The starting design is a 70-residue minibinder that lays two helices across a largely helical surface of a MarR family protein from Propionibacterium. All structures and binding effects described here are computed, and none has been measured.

Target sequence: MCADMVEATRQTSVDALQRIRETRELVARISPAIRRGGLSLEAFLALSALQGASPRGLSMSELAKSTGATPPTLTRHIDTLAARSMVYREIDVRDRRSTVIHISKIGRAAISRIDEQLDAMV

Starting design: SPEEVERAASGFLQAIRGFLAYRRRRRRRRARGDDSDDDEEEEEAATRRFVQRFQQAQRPFEEALDEFLA

Predicted complex (target, then binder):
Amino acid sequence: MCADMVEATRQTSVDALQRIRETRELVARISPAIRRGGLSLEAFLALSALQGASPRGLSMSELAKSTGATPPTLTRHIDTLAARSMVYREIDVRDRRSTVIHISKIGRAAISRIDEQLDAMV
Amino acid sequence: SPEEVERAASGFLQAIRGFLAYRRRRRRRRARGDDSDDDEEEEEAATRRFVQRFQQAQRPFEEALDEFLA
Repeated sequence: MCADMVEATRQTSVDALQRIRETRELVARISPAIRRGGLSLEAFLALSALQGASPRGLSMSELAKSTGATPPTLTRHIDTLAARSMVYREIDVRDRRSTVIHISKIGRAAISRIDEQLDAMV
Repeated sequence: SPEEVERAASGFLQAIRGFLAYRRRRRRRRARGDDSDDDEEEEEAATRRFVQRFQQAQRPFEEALDEFLA
């Protein structure tokens, strides 16, 4: 193996370890703020998407597209949020056989508290 | 491979930073009361993009990391 190949391989491994460390450190900084708000990361992302779509709301299909979450996983998160009064369901005026999901006042307050903690981390 | 992990980690790091910056900008805009129908549609689209970027970058990083450490 020539010296150029050995050096390139070693440098790439050092870069990878550095990026892994930086990324894990950033996640470790934001996770406590979200968990203190009582949310998993995926639930927080779903609630954030709903806040972005207020007051119109989103169907489950639209929310799955917005978050990239699978429908079974998303349903579990929405049920948890609804049980905590952070979201509510309403019949879609455009399709009365389907529902639209909305963020509640309680949900908006939860996001605001988490965002304040995230901003303080800078 | 180390290149795959480095690329995925860098992408996720950028996605996290972008998401946090976007949320800060959105909160500042709402505090000023800058609210219109065009702003609502653009905000919905922007929120979707940043949430999707976060999710789209997280999975490849976690998968590449698991393979790298295996």

Binder helix 1 runs along target residues T12 to V27, then reaches target F44, L45 and L118, with its arginines pairing with target D115 and D119. Helix 2 crosses target G52, S66, T67 and L45 before returning to target I20. Each variant below is compared with the parent sequence, meaning the best design up to that point. Substitutions are always in the binder, and target residues are marked as such.

What happens with R26E in helix 1 and Q52N in helix 2?

Prediction: Affinity is essentially unchanged, and the parent sequence stays. E26 gives up the arginine's hydrogen bond and packing with target Q51. N52 still hydrogen-bonds to the backbone of target K65 and trades packing on target S66 for a backbone hydrogen bond. These changes may be minor, or they may cancel.

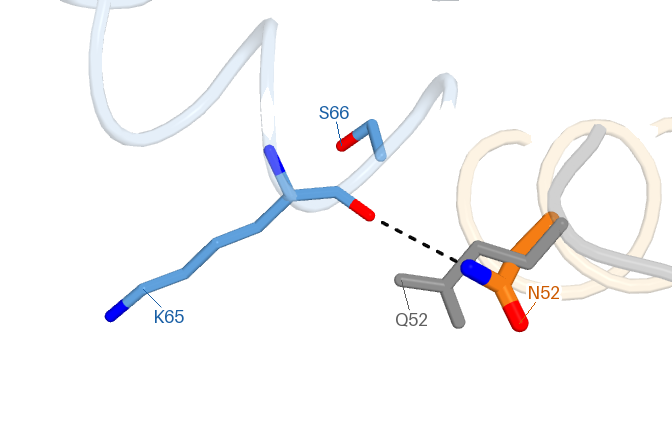
Q52N beside target K65 and S66, with the old side chain gray, the new one orange and target residues blue. Throughout, dashed lines are the polar contacts of just the one model drawn; the text goes by what most predictions agree on, which may be fewer bonds.

How does the binder fare with E6Y and I16Y, both in helix 1?

Prediction: It is expected to bind far more weakly, so neither is kept. In the parent sequence, E6 lies against target D15, A16 and R19, forming a salt bridge with R19, while I16 rests on target L26. The variant has no reliable placement on the target. A bulky ring may not fit at one of these sites, but the pair cannot show which.

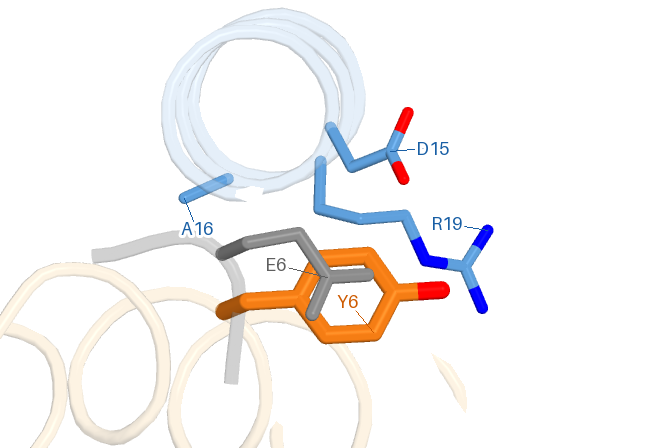
E6Y with target D15, A16 and R19.

What follows from combining Y22H in helix 1 with Q52R in helix 2?

Prediction: The modelled interface improves, and this variant becomes the parent sequence. Neither residue at position 22 keeps a steady contact with the target. R52 loses the hydrogen bond to target K65 but packs on target S66 and bonds to it backbone to backbone. N52 made that bond too, without a gain, so the contacts leave the improvement unexplained.

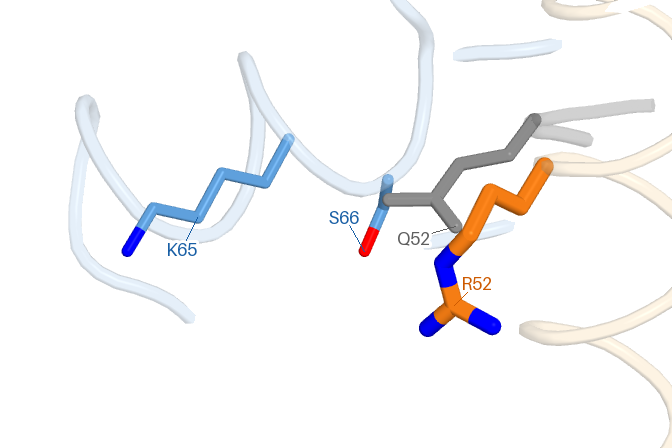
Q52R near target K65 and S66.

What is the effect of P2H and R27K in helix 1, with Q58K and F68I in helix 2?

Prediction: The set is expected to hurt and is discarded. H2 touches target S13 but no longer T12. K27 keeps the salt bridge to target D119 while losing the arginine's contacts with target D115 and E116. I68 only grazes target I20, where phenylalanine covered both L17 and I20. These losses plausibly outweigh K58's new salt bridge to target E42 and its packing on target L41.

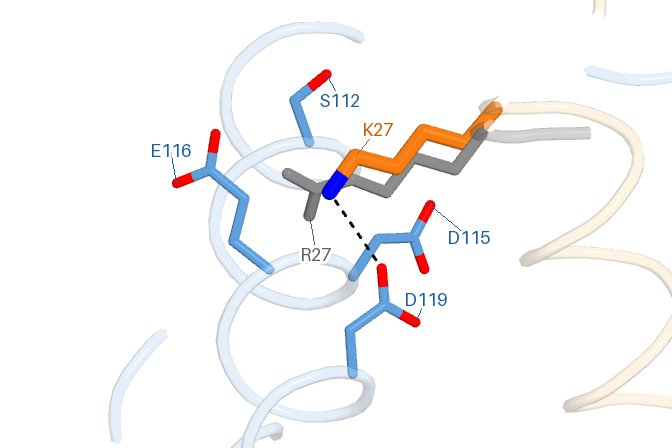
R27K among target S112, D115, E116 and D119.

How do E6K and H22F in helix 1 affect binding?

Prediction: The variant is predicted to bind more weakly, leaving the parent sequence in place. Reversing the charge at position 6 moves its salt bridge from target R19 to target D15, and F22 stays clear of the target. Lysine may be unwelcome so near the positive R19, though its effect is not isolated.

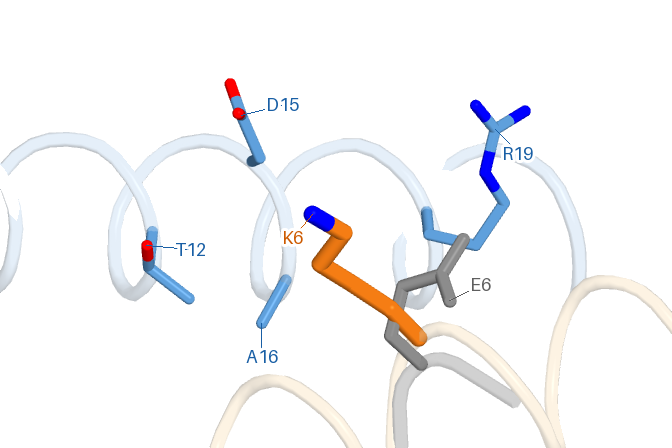
E6K alongside target T12, D15, A16 and R19.

What do R52Q and F54Y do in helix 2?

Prediction: Predicted affinity decreases sharply, and both are dropped. Q52 hardly reaches target S66, and binder V51 loses contact with target A49. Y54 still packs on target L41 and L45, but brings a polar hydroxyl to these leucines. Since Q52 merely restores the starting residue, the tyrosine is the likelier cause of so large a loss.

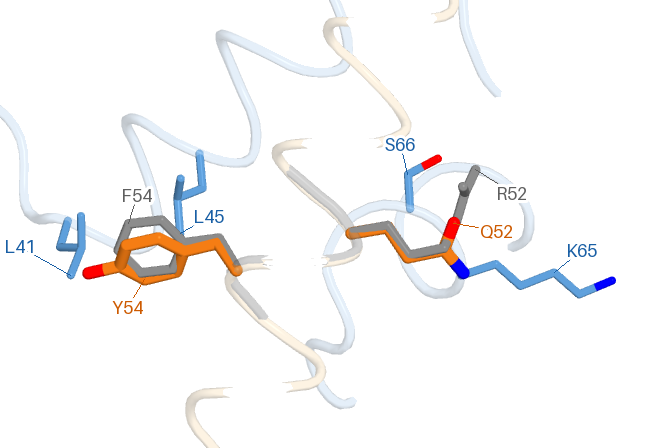
F54Y and R52Q with target L41, L45, K65 and S66.

What about F68L alone, near the end of helix 2?

Prediction: This substitution is expected to reduce affinity, so F68 stays. The phenylalanine packs on target L17 and I20, whereas leucine makes no lasting contact. Together with the earlier isoleucine, this suggests that a hydrophobic side chain here also needs the ring's reach.

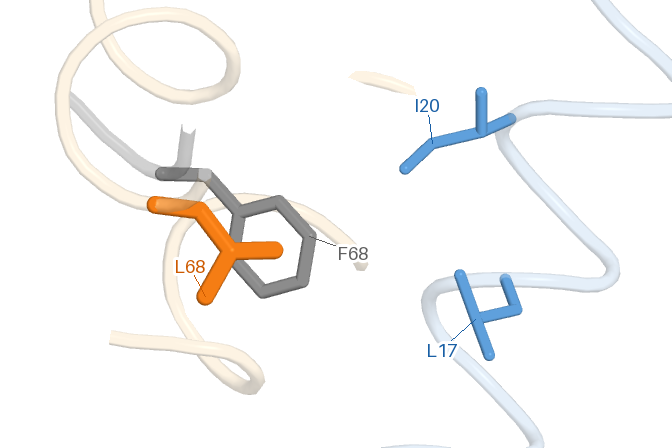
F68L next to target L17 and I20.

How does the interface respond to E44N in helix 2?

Prediction: Predicted affinity increases, and N44 is carried forward. Both residues pack on target G52, but asparagine adds a hydrogen bond to the backbone of target S54, in a loop. Its short, neutral amide seems well suited to that exposed backbone. The gain comes even though binder R52 loses its backbone bond to target S66.

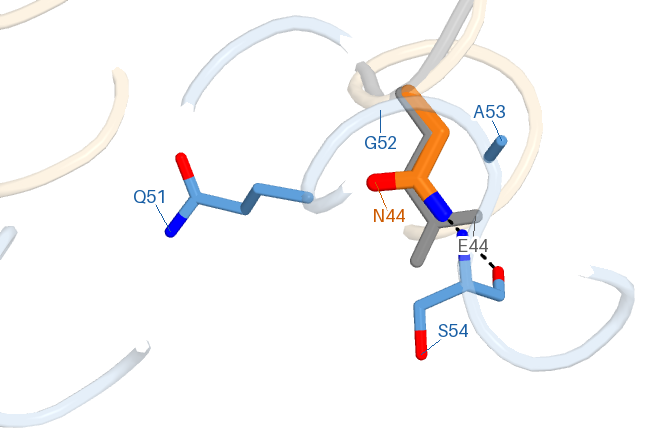
E44N beside target Q51, G52, A53 and S54.

What results from A31R in helix 1 together with N44E in helix 2?

Prediction: The modelled interface deteriorates, and the parent sequence is retained. Position 31 has no steady target contact before or after. E44 still touches target G52 but loses the bond to target S54. Undoing the previous substitution probably explains the decline, despite a new hydrogen bond from binder R23 to target S48.

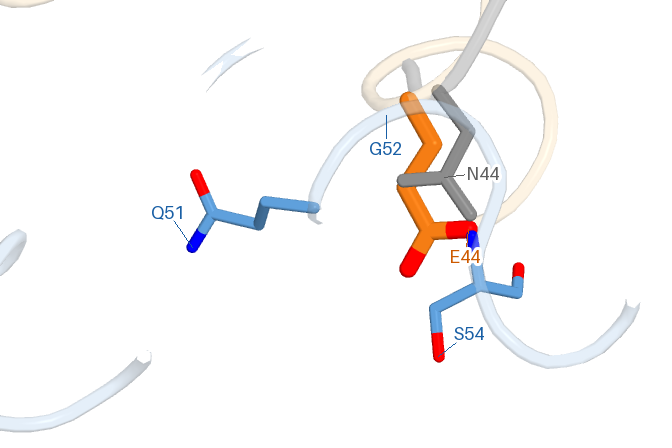
N44E with target Q51, G52 and S54.

Where do E6Y, R23Y and R27H in helix 1, plus Q55H in helix 2, leave the design?

Prediction: Together they are expected to reduce affinity, and none is kept. Y23 packs on target F44, D115 and L118 and hydrogen-bonds to target S48, while H27 keeps the arginine's packing. However, the salt bridges to target D115 and D119 both disappear, a plausible cost on this acidic patch. Binder R26, T47 and V51 also lose contacts. H55 preserves the glutamine's contacts, and Y6 hydrogen-bonds to target R19. Because Y6 can be accommodated here, I16Y becomes the stronger suspect in the earlier pair.

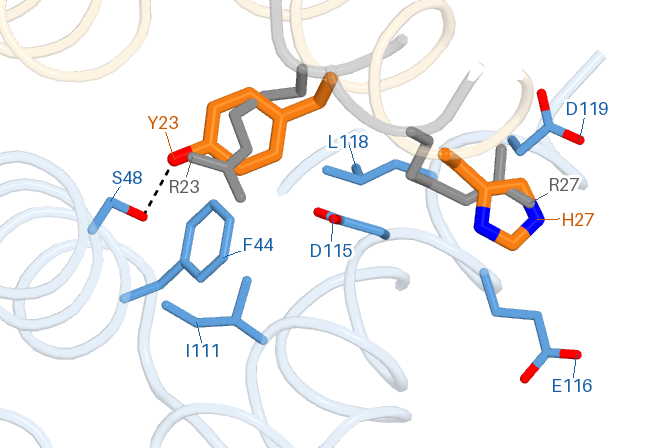
R23Y and R27H with target F44, S48, I111, D115, E116, L118 and D119.

What does L13R do in the middle of helix 1?

Prediction: Modelled affinity holds about level, and L13 stays. Arginine retains the packing on target E22 and L26, adding a salt bridge to E22 and hydrogen bonds to target T23 and the R19 backbone. It also sits near the positive charge of R19, and that repulsion may offset the gains.

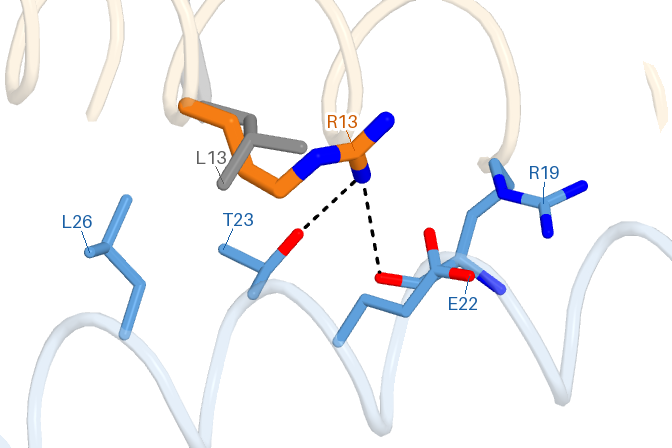
L13R amid target R19, E22, T23 and L26.

How does V51W in helix 2 turn out?

Prediction: The variant is predicted to bind much more weakly and is set aside. V51 nestles among target L45, S48, A49 and T67. With tryptophan, no dependable bound arrangement emerges, probably because its large ring system cannot fit a space that suits valine.

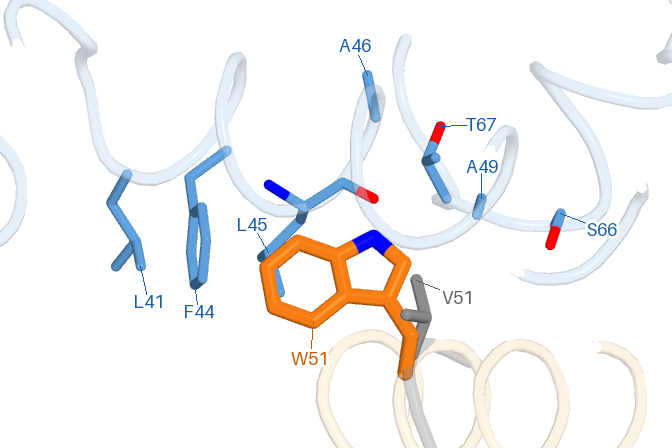
V51W, laid onto the parent sequence's pose, with target L41, F44, L45, A46, A49, S66 and T67.

What comes of A9L in helix 1 with L65F in helix 2?

Prediction: The pair is expected to hurt severely, so the parent sequence stands. A9 lies against target R19 and makes a backbone hydrogen bond to target T23, while L65 packs on target I20. With both enlarged, the binder's position becomes uncertain. Crowding against this target helix is a reasonable inference, and either substitution could be responsible.

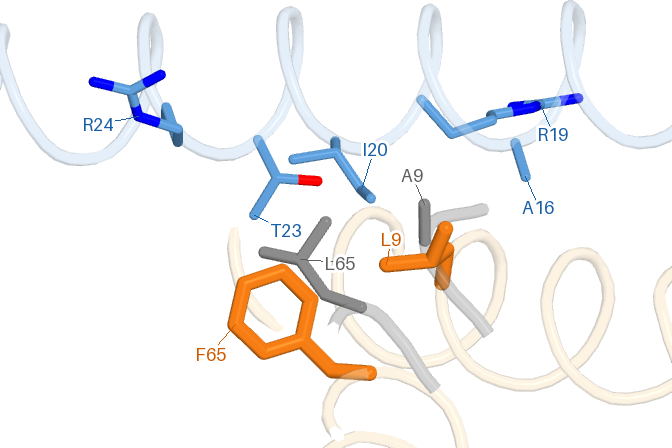
A9L and L65F near target A16, R19, I20, T23 and R24.

How does binding respond to E6S in helix 1 and Q55A in helix 2?

Prediction: This variant is predicted to bind more tightly and becomes the parent sequence. S6 touches only target A16, leaving D15 and R19. A55 still packs on target T67 but gives up the bond to its backbone and the contact with target L45. Binder L13 now also packs on target T23. Smaller side chains may let the helices settle better, although neither substitution can be credited alone.

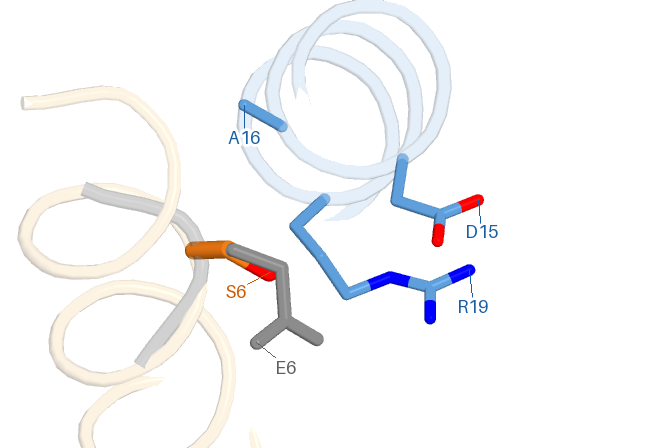
E6S with target D15, A16 and R19.

What happens when L13A in helix 1 joins N44T in helix 2?

Prediction: Predicted affinity decreases, and neither is adopted. A13 keeps contact with target T23 but falls short of E22 and L26. T44 packs on target G52 and A53 without the hydrogen bond to S54, and binder L20 loses target L118. Lost packing and the missing bond could both contribute.

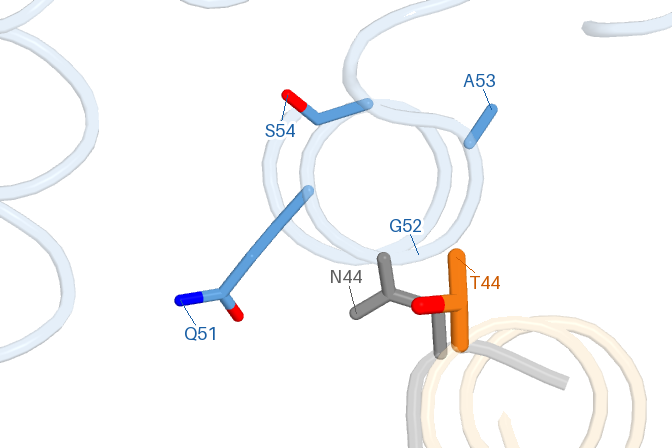
N44T beside target Q51, G52, A53 and S54.

What is the outcome of R24K in helix 1, D35L in the loop, and R48L and R52E in helix 2?

Prediction: The combination is expected to enhance affinity, and all four enter the parent sequence. L48 exchanges a hydrogen bond to the backbone of target G52 for packing on target A49, while still touching G52. E52 packs on and hydrogen-bonds to target S66, which R52 had been only brushing. K24 has less contact with target D119, and position 35 remains off the interface. The helix 2 changes offer the clearest explanation, though they are not tested separately.

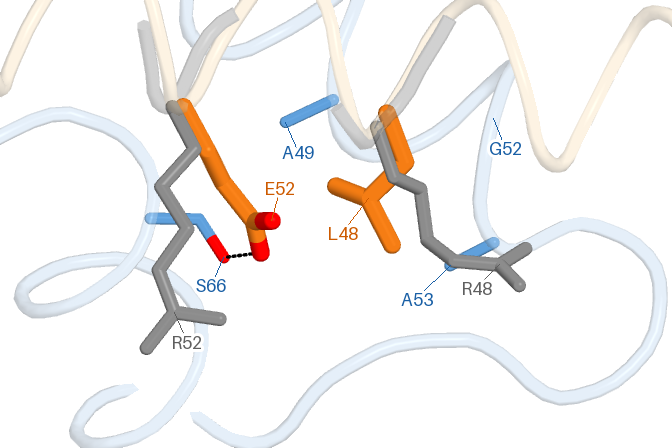
R48L and R52E with target A49, G52, A53 and S66.

How do E3P and L13R in helix 1 compare with the parent sequence?

Prediction: Little change in affinity is expected, and the parent sequence stays. P3 loses the glutamate's contact with target T12. R13 again forms a salt bridge with target E22 and a hydrogen bond to target T23, close to the like charge of target R19. As before, its extra polar contacts bring no evident net gain.

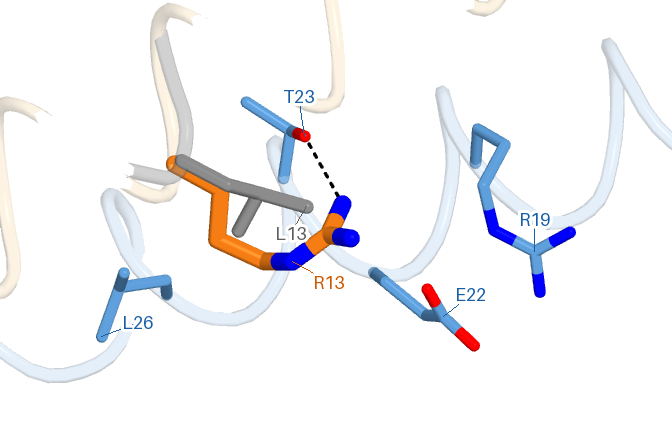
L13R with target R19, E22, T23 and L26.

The best design overall carries E6S, Y22H, R24K, D35L, E44N, R48L, Q52E and Q55A. It is predicted to bind far more tightly than the starting design, and its interface is modelled with confidence.

Final design: SPEEVSRAASGFLQAIRGFLAHRKRRRRRRARGDLSDDDEEEENAATLRFVERFAQAQRPFEEALDEFLA

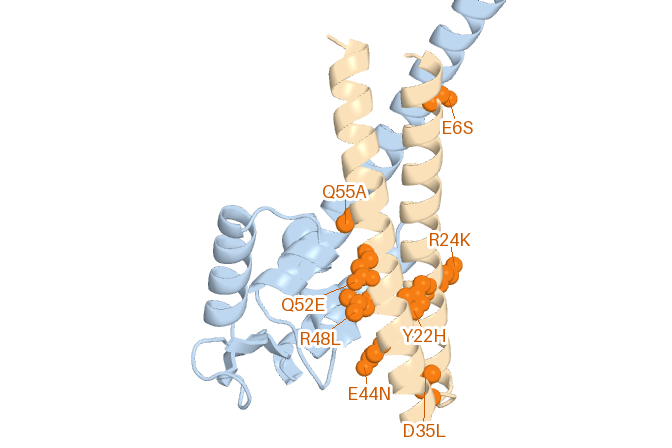
The final complex, with the target pale blue, the binder pale orange and side chains that differ from the start shown as orange spheres.

For this target, the predictions favor a close hydrophobic fit supported by a few well-placed polar groups. The clearest cases are binder F68 reaching target L17 and I20, a compact V51 against target S48 and A49, and N44 bonding to the backbone of target S54. Binder F19 and F54 cover target L45, I16 covers target L26, and L65 covers target I20. Position 13 accepts leucine or arginine, suggesting that it needs enough length to reach target L26.

Evidence from combined substitutions is less certain, but it favors arginines at binder positions 23 and 27 facing target D115 and D119, small residues at 6, 9 and 55, leucine at 48 and glutamate at 52. The predictions argue against tryptophan at 51, leucine at 68 and glutamate at 44. More tentatively, they argue against added bulk at 9, 16 or 65 and a hydroxyl on the ring at 54.